User: The target is a bacterial HicB-like antitoxin domain-containing protein.

Target sequence: MLKNLDRVKVVLKNGEDGYILAECPSIPGCRSQGKTRAEAITNIREAAELCLDVRRGEGWPLFEEPHTPIDPRADVIELEL

Starting antibody Fv, with heavy (HC) and light (LC) chains each numbered sequentially: VH: EVQLVQSGAEVKKPGESLKISCKGSGYSFTTYNIGWVRQMPGKGLEWMGIILPFIDMKRYSPSFQGQVTISADKSITTAYLQWSSLKASDTAMYYCARRNGGGALGYWGQGTLVTVSS VL: DIVMTQTPLSSPVTLGQPASISCRSSQSLLYGEDINLLSWLQQRPGQPPRLLIYDASDRDSGVPDRFSGSGAGTDFTLKISRVEAEDVGVYYCMQHRRLPRTFGGGTKVEIK

Predicted starting complex, target first:
Amino acid sequence: MLKNLDRVKVVLKNGEDGYILAECPSIPGCRSQGKTRAEAITNIREAAELCLDVRRGEGWPLFEEPHTPIDPRADVIELEL
Amino acid sequence: EVQLVQSGAEVKKPGESLKISCKGSGYSFTTYNIGWVRQMPGKGLEWMGIILPFIDMKRYSPSFQGQVTISADKSITTAYLQWSSLKASDTAMYYCARRNGGGALGYWGQGTLVTVSS
Amino acid sequence: DIVMTQTPLSSPVTLGQPASISCRSSQSLLYGEDINLLSWLQQRPGQPPRLLIYDASDRDSGVPDRFSGSGAGTDFTLKISRVEAEDVGVYYCMQHRRLPRTFGGGTKVEIK
Repeated sequence: MLKNLDRVKVVLKNGEDGYILAECPSIPGCRSQGKTRAEAITNIREAAELCLDVRRGEGWPLFEEPHTPIDPRADVIELEL
Repeated sequence: EVQLVQSGAEVKKPGESLKISCKGSGYSFTTYNIGWVRQMPGKGLEWMGIILPFIDMKRYSPSFQGQVTISADKSITTAYLQWSSLKASDTAMYYCARRNGGGALGYWGQGTLVTVSS
Repeated sequence: DIVMTQTPLSSPVTLGQPASISCRSSQSLLYGEDINLLSWLQQRPGQPPRLLIYDASDRDSGVPDRFSGSGAGTDFTLKISRVEAEDVGVYYCMQHRRLPRTFGGGTKVEIK
């Protein structure tokens, strides 16, 4: 329903100092972190919103193919924006 | 304890430049975005824009695009709002704000009053 | 831009009586199935804004339970069950569903 318009894959992984790192592989430069998984998801949603707004304003493709394929065992979610 | 401490009040003349600051403490500065909010005397709140220090990205409300510059210095955990040439209509209270874990503006600076008059 | 409309503009209230503030958005603030990206802020005279309610109905830490938020989609309400003298100020709704973020015009609560 909203799948092709406002959904992205997010990769989550443990970072240093107990933070959870988050990134959107299909949106170049879209990264964030949080102290909990829930915070990291909230933070990456806002980062994605901002990154896509920049890309839209520049006339760039909103999404690009990831340089590296997503590890099938990675902590991956689909995120509505 | 999360704190946002802003620089002191400013009295300026039209055409002068100004840079005001918002220092964050008690949290990982780059983890959360800092937004700027204007309140003209006797008026409501206006969202000016936001900076995302983790990826060094910023966006402005259309009304403020080209009118101000938002920036941050991660090494001293400080966000900035600056004008290259102030106008009398820039007279207002300016707040920095940080969101809580859920996206709402949960933390606010004390405000910086900017007065621009000839 | 999502336009946020608050009513009333001014709400004079007798101490101890309830107050109700309405906020309407020009677009749905719904995220996913049941989260509405709407918050309420209080600004007491001479003070910075303070977060009261986030996600339409969740009270921020330290906010008295006489404050409650409700609503969904495009229609939201902030209620104060018994107004106290310290509740005097201006109340704003704010949406963070879309960029740019936008505020309602504010509702002044005052004691009559």

Advisor: Every structure and effect described here comes from computational prediction, not from measurement.

User: In CDR-L3, LC R97 salt-bridges target E80 and hydrogen-bonds to target L81 and R45, despite sharing R45's charge. Does LC R97D cost us any binding?

Advisor: Yes, predicted binding falls. The aspartate pairs with target K3 and R45, but target E80 loses both the salt bridge and its hydrogen bond to the LC G32 backbone. Holding E80 seems to matter more than relieving the repulsion.

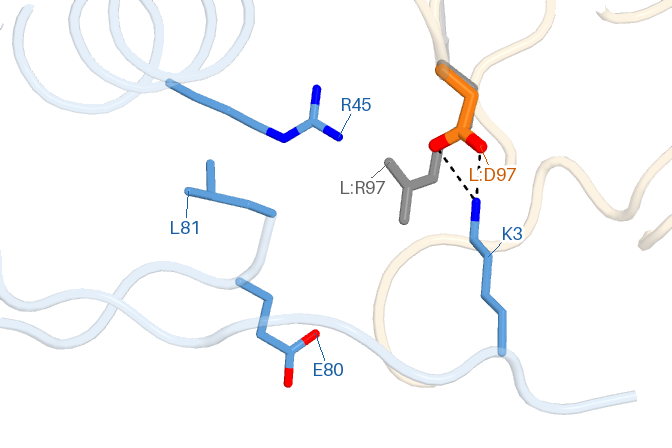
LC R97D near target K3, R45, E80 and L81, with the old side chain gray, the new one orange and target residues blue. Throughout, dashed lines are the polar contacts of just the one model drawn; some don't hold up in repeat predictions, and the text doesn't count them.

User: HC N33 hydrogen-bonds to target E46, and LC R101 salt-bridges target E46 and E49. Would HC N33R/LC R101N make the binder better?

Advisor: Probably not; it looks far worse. No reliable complex emerges. Disturbing two partners of this acidic helix may be the cause, though their effects cannot be separated.

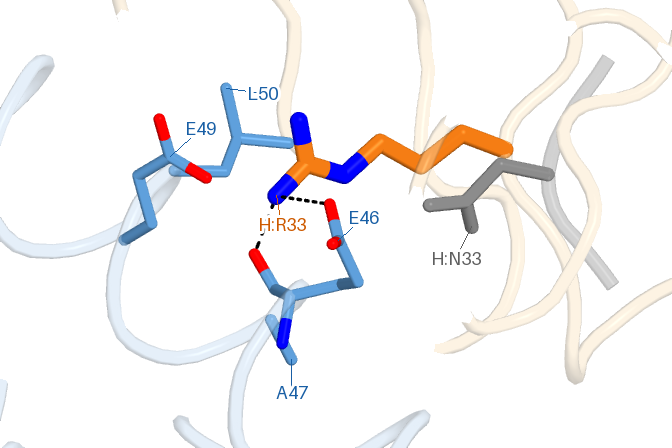
HC N33R beside target E46, A47, E49 and L50.

User: LC L37, in CDR-L1, only grazes target R45. Up, down or flat: how does LC L37R affect binding?

Advisor: Sharply down in the prediction, with no dependable placement of the antibody. Another positive charge near target R45 plausibly repels it.

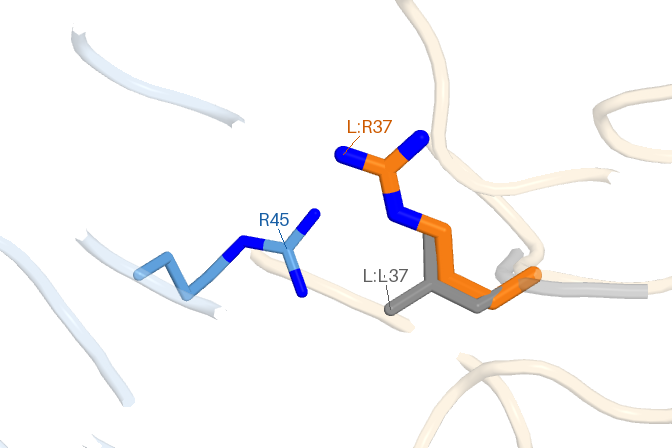
LC L37R beside target R45.

User: HC F54 lies against target strand residues R31, S32 and Q33, and LC L99 against target helix residues E49, L50 and D53. Is there a cost to HC F54S/LC L99Y?

Advisor: Yes, a large predicted loss, and the binding mode becomes uncertain. Serine may leave a gap over the strand, tyrosine may crowd the helix, or both.

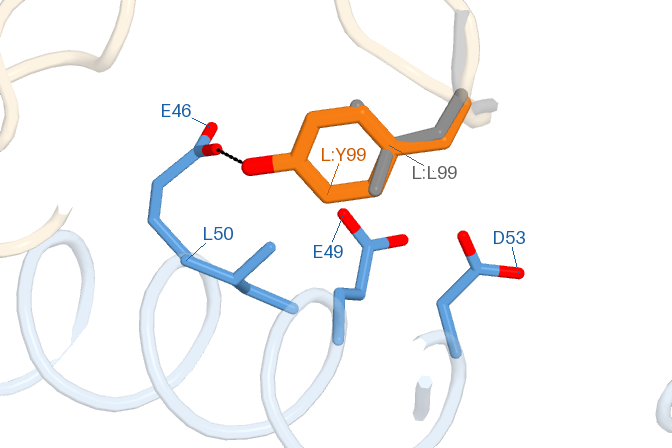
LC L99Y with target E46, E49, L50 and D53.

User: HC Y32 hydrogen-bonds to target E39, while HC L52 rests on target A47 and L50. Would HC Y32R/L52Y improve things?

Advisor: Probably not; it looks much worse, with no trustworthy structure to inspect. Tyrosine could be too bulky for leucine's place, and arginine may not reproduce the hydrogen bond.

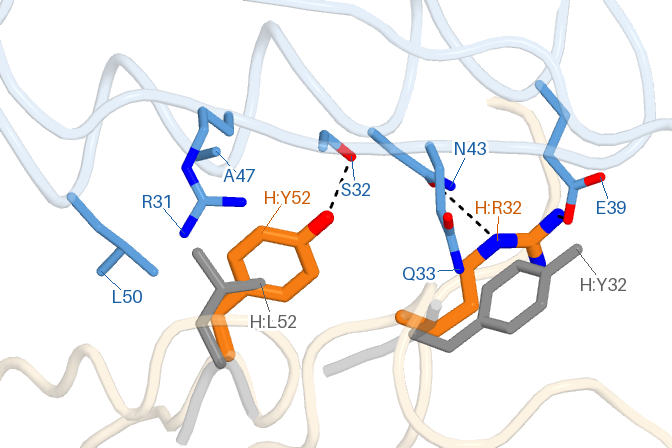
HC Y32R/L52Y among target residues including E39, N43, A47 and L50.

User: HC I50 touches target L50. LC Y31 lies against target R45, E80 and L81, hydrogen-bonding to the E80 backbone. Is HC I50Y/LC Y31S up, down or flat?

Advisor: Down, as modelled. HC Y50 still reaches target L50, but LC S31 makes no lasting contact. The links from LC G32 to target E80 and from HC R99's charge to target E46 also go. Losing the ring probably loosens the hold on the target's C-terminal end.

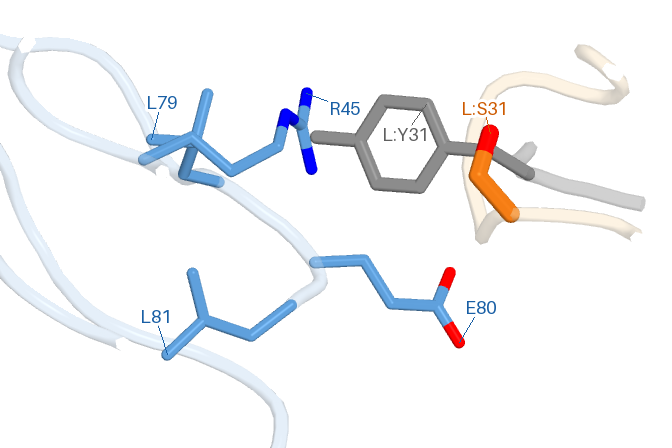
LC Y31S with target R45, L79, E80 and L81.

User: In CDR-H1, HC S28 touches target Y19, and HC Y32 bonds to target E39. Does HC S28F/Y32T cost us anything?

Advisor: Yes, expected binding drops steeply, and no convincing complex forms. Threonine may be too short to reach target E39, or phenylalanine too large beside target Y19.

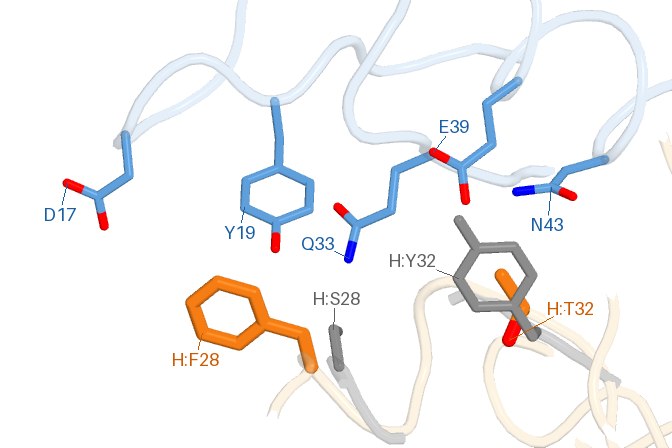
HC S28F/Y32T with target D17, Y19, Q33, E39 and N43.

User: HC T30 only brushes target Q33, as HC G102 does target T42. Would HC T30I/G102A make a better binder?

Advisor: Probably, yes, and it becomes the template. Both positions stay peripheral and LC L99 loses touch with target D53, so the contacts do not explain the predicted gain.

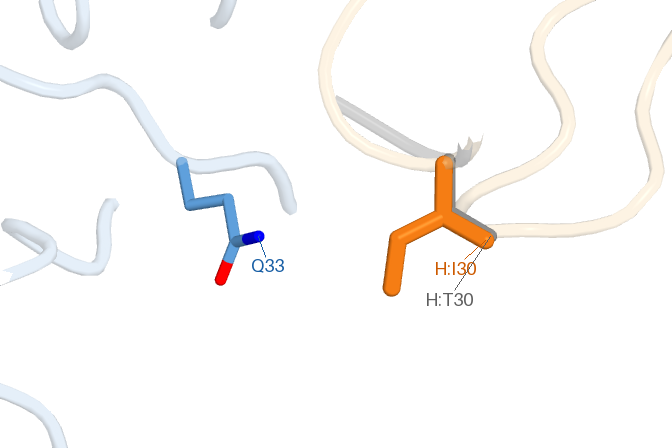
HC T30I beside target Q33.

User: Neither HC K58 in CDR-H2 nor LC D58 in CDR-L2 consistently touches the target. Up, down or flat for HC K58S/LC D58N?

Advisor: Up, by prediction, so both mutations join the template. Neither new residue engages the target, and HC M57 slips off target V54. The interface offers no clear reason.

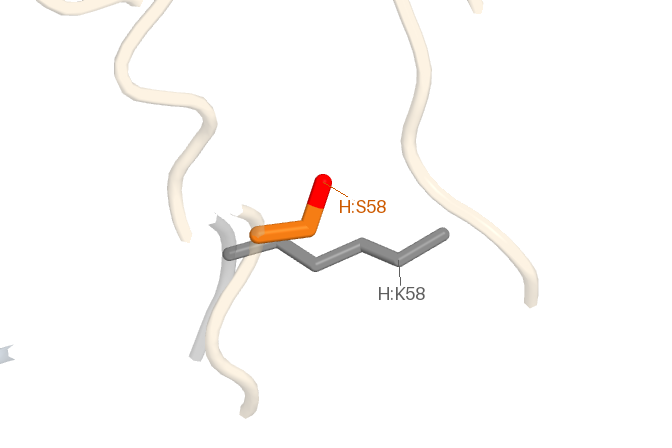
HC K58S, with no target residue close enough to draw.

User: HC M57 sits on target L50 and C51, and LC R101 pairs with target E46 and E49. Do we lose binding with HC M57F/LC R101Y?

Advisor: Yes, computed binding weakens. Phenylalanine adds contact with target V54, but tyrosine offers only a hydrogen bond to target E46, and HC R99 loses its bond to target N43. The lost charge pairing may outweigh the extra packing.

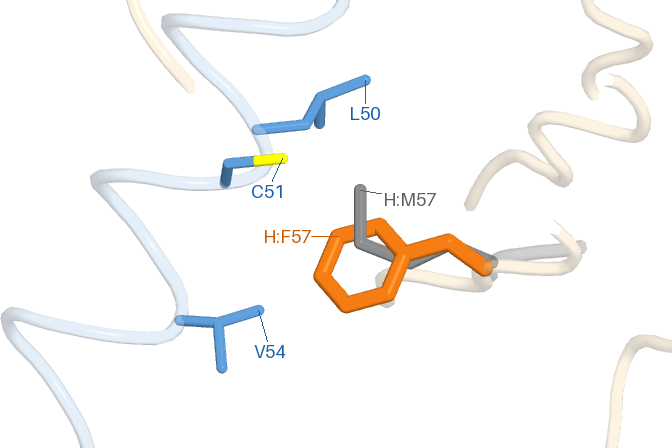
HC M57F with target L50, C51 and V54.

User: HC I55, in CDR-H2, leans on target R31. Would HC I55W help?

Advisor: Probably not; it looks far worse. Tryptophan reaches target C30, A47 and C51 and bonds to the target R31 backbone, while HC F54 loses target Q33. Despite the added contacts, the big ring may strain the loop's fit.

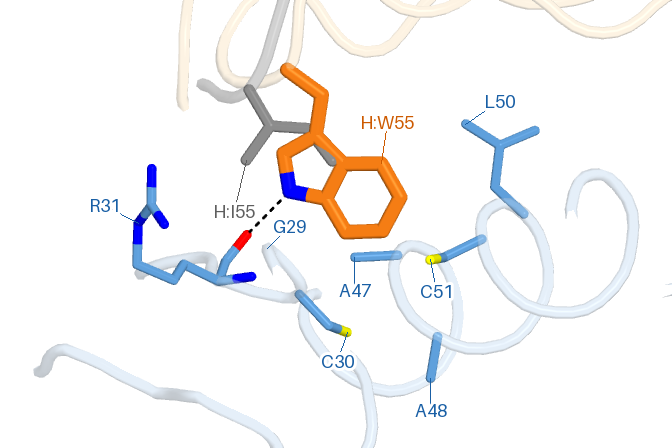
HC I55W among target residues including C30, R31, A47 and C51.

User: HC S28 and HC T31 both touch target Y19, and the threonine also hydrogen-bonds to target Q33 and, through its backbone, target N43. Does HC S28F/T31Y send binding up, down or nowhere?

Advisor: Far down in the prediction, leaving the docking unresolved. Two aromatic rings probably overfill a spot suited to small residues. HC S28F has now featured in two heavy losses, but never alone.

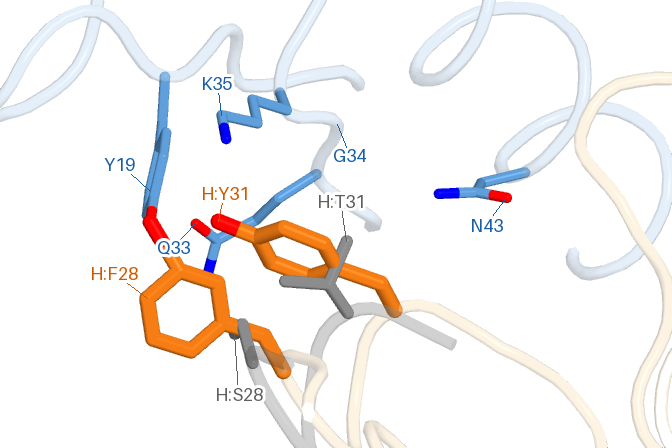
HC S28F/T31Y with target Y19, Q33, G34, K35 and N43.

User: HC F54 covers target R31 through Q33, and the LC G32 backbone bonds to target E80. Does HC F54Y/LC G32K cost anything?

Advisor: No cost; predicted binding holds, and the template stays as it is. Tyrosine covers the same strand, as a similar ring might. Lysine rests against target E80 in place of the backbone bond, and LC R97 loses its salt bridge there, so that bridge appears dispensable in this setting.

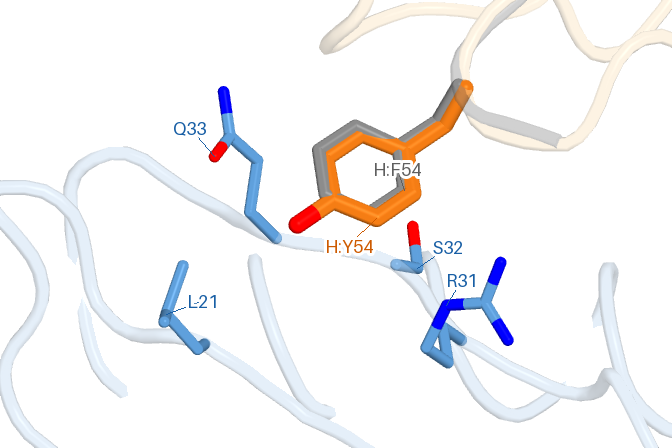
HC F54Y with target L21, R31, S32 and Q33.

User: In CDR-H3, HC R99 salt-bridges target E46 and hydrogen-bonds to target N43. Would HC R99T make the binder better?

Advisor: Probably, yes; this is the new template. Threonine hardly reaches target E46, but the HC G101 backbone now bonds to target T42 and HC M57 regains target V54, although LC R98 comes near the like-charged target R45. A smaller residue may let the loop settle while HC N33 and LC R101 still satisfy target E46.

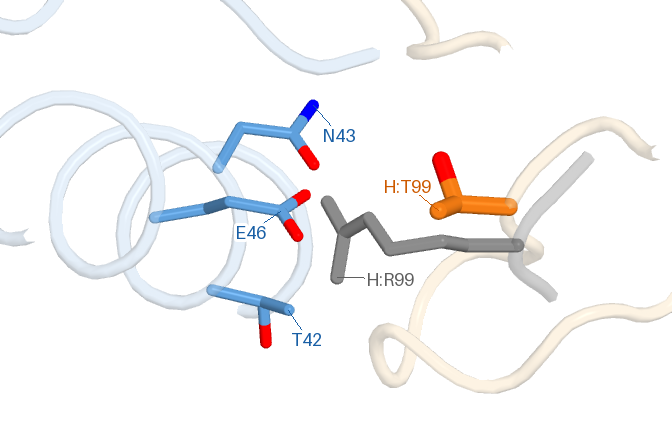
HC R99T with target T42, N43 and E46.

User: Back to HC F54, on target R31, S32 and Q33. Up, down or flat for HC F54L?

Advisor: Flat, as computed, so the template keeps phenylalanine. Leucine holds target R31 and S32 but not Q33, suggesting that hydrophobic bulk is enough without a ring.

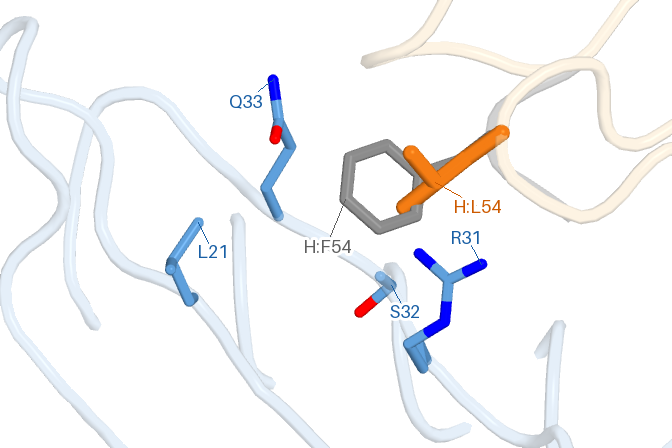
HC F54L with target L21, R31, S32 and Q33.

User: HC T31 engages target Y19, Q33 and N43, and LC G32 bonds to target E80. Is there a price for HC T31R/LC G32S?

Advisor: Yes, a heavy one in predicted binding. Serine keeps the backbone bond. Arginine gains a salt bridge to target D17 but drops the bond to target N43, while HC S28 and HC Y32 lose their packing against target Y19 and E39. The long side chain may displace CDR-H1, though this trial does not isolate it.

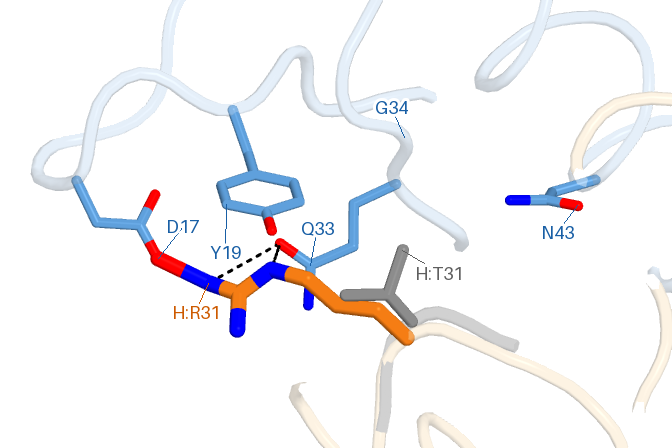
HC T31R with target D17, Y19, Q33, G34 and N43.

User: HC I30 skims target Q33, and HC G103 skims target T42. Would HC I30N/G103R be an improvement?

Advisor: Probably not; it looks much worse. Asparagine stays marginal and arginine finds no stable partner. HC T99 and HC N100 gain bonds to target E46 and N43, but HC G101 loses target T42. Replacing glycine may reshape CDR-H3, and losing isoleucine could also contribute.

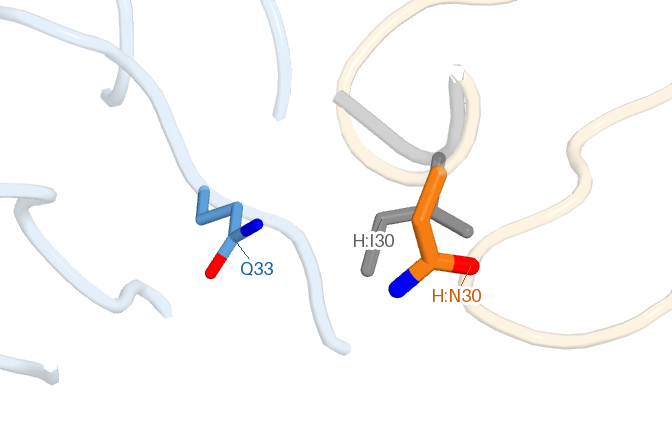
HC I30N beside target Q33.

User: HC R59 lies along target L50, D53 and V54, salt-bridging the aspartate, and LC R101 pairs with target E46 and E49. Up, down or flat for HC R59Y/LC R101N?

Advisor: Flat in the prediction, and the template is unchanged. Tyrosine keeps target L50 and D53, while asparagine disengages. New backbone hydrogen bonds, from LC H96 to target R45 and LC L99 to target E49, may offset the lost salt bridges.

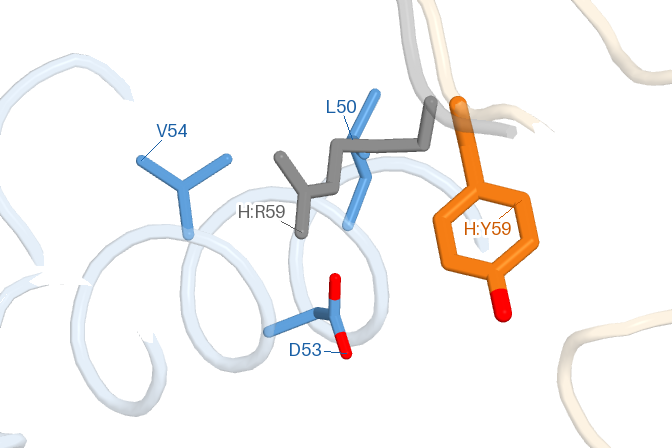
HC R59Y with target L50, D53 and V54.

User: Which design comes out best overall?

Advisor: The one carrying HC T30I/K58S/R99T/G102A and LC D58N. It is predicted to bind far better than the start, with a confidently modelled interface.

Its sequence: VH: EVQLVQSGAEVKKPGESLKISCKGSGYSFITYNIGWVRQMPGKGLEWMGIILPFIDMSRYSPSFQGQVTISADKSITTAYLQWSSLKASDTAMYYCARTNGAGALGYWGQGTLVTVSS VL: DIVMTQTPLSSPVTLGQPASISCRSSQSLLYGEDINLLSWLQQRPGQPPRLLIYDASNRDSGVPDRFSGSGAGTDFTLKISRVEAEDVGVYYCMQHRRLPRTFGGGTKVEIK

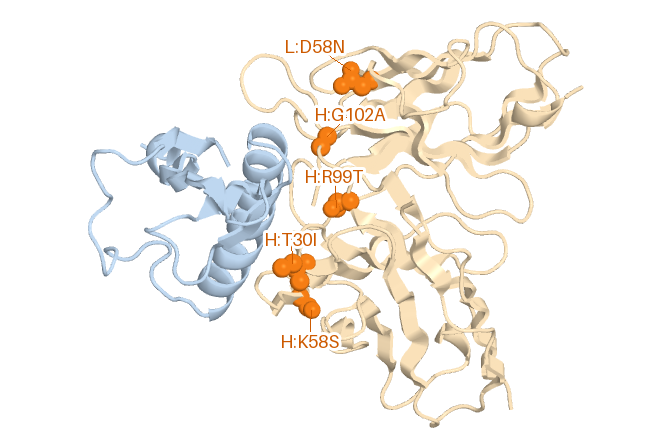
The final complex, with the target pale blue, the binder pale orange and side chains that differ from the start as orange spheres.

User: What does this target want from a binder?

Advisor: The predictions favor moderately sized hydrophobic residues at HC I50, HC L52, HC M57 and LC L99 around target L50. On the strand around target R31, HC 54 accepts phenylalanine, tyrosine or leucine, while HC 55 prefers isoleucine to tryptophan. Small residues at HC 28 and HC 31 suit target Y19 and Q33, and tyrosines at HC 32 and LC 31 serve target E39 and E80, although that evidence comes from paired mutations.

Charge matters selectively. Arginine is favored over aspartate at LC 97, near target E80. HC N33, LC R101 and HC R59 meet the acidic face formed by target E46, E49 and D53, yet those two arginines can be replaced together without predicted loss, and HC 99 does better with threonine than with a salt-bridging arginine.

The predictions argue against bulky additions to the close-fitting parts of CDR-H1 and CDR-H2, against arginine at LC 37 and possibly HC 33 or HC 103, and against judging a mutation by its added contacts alone.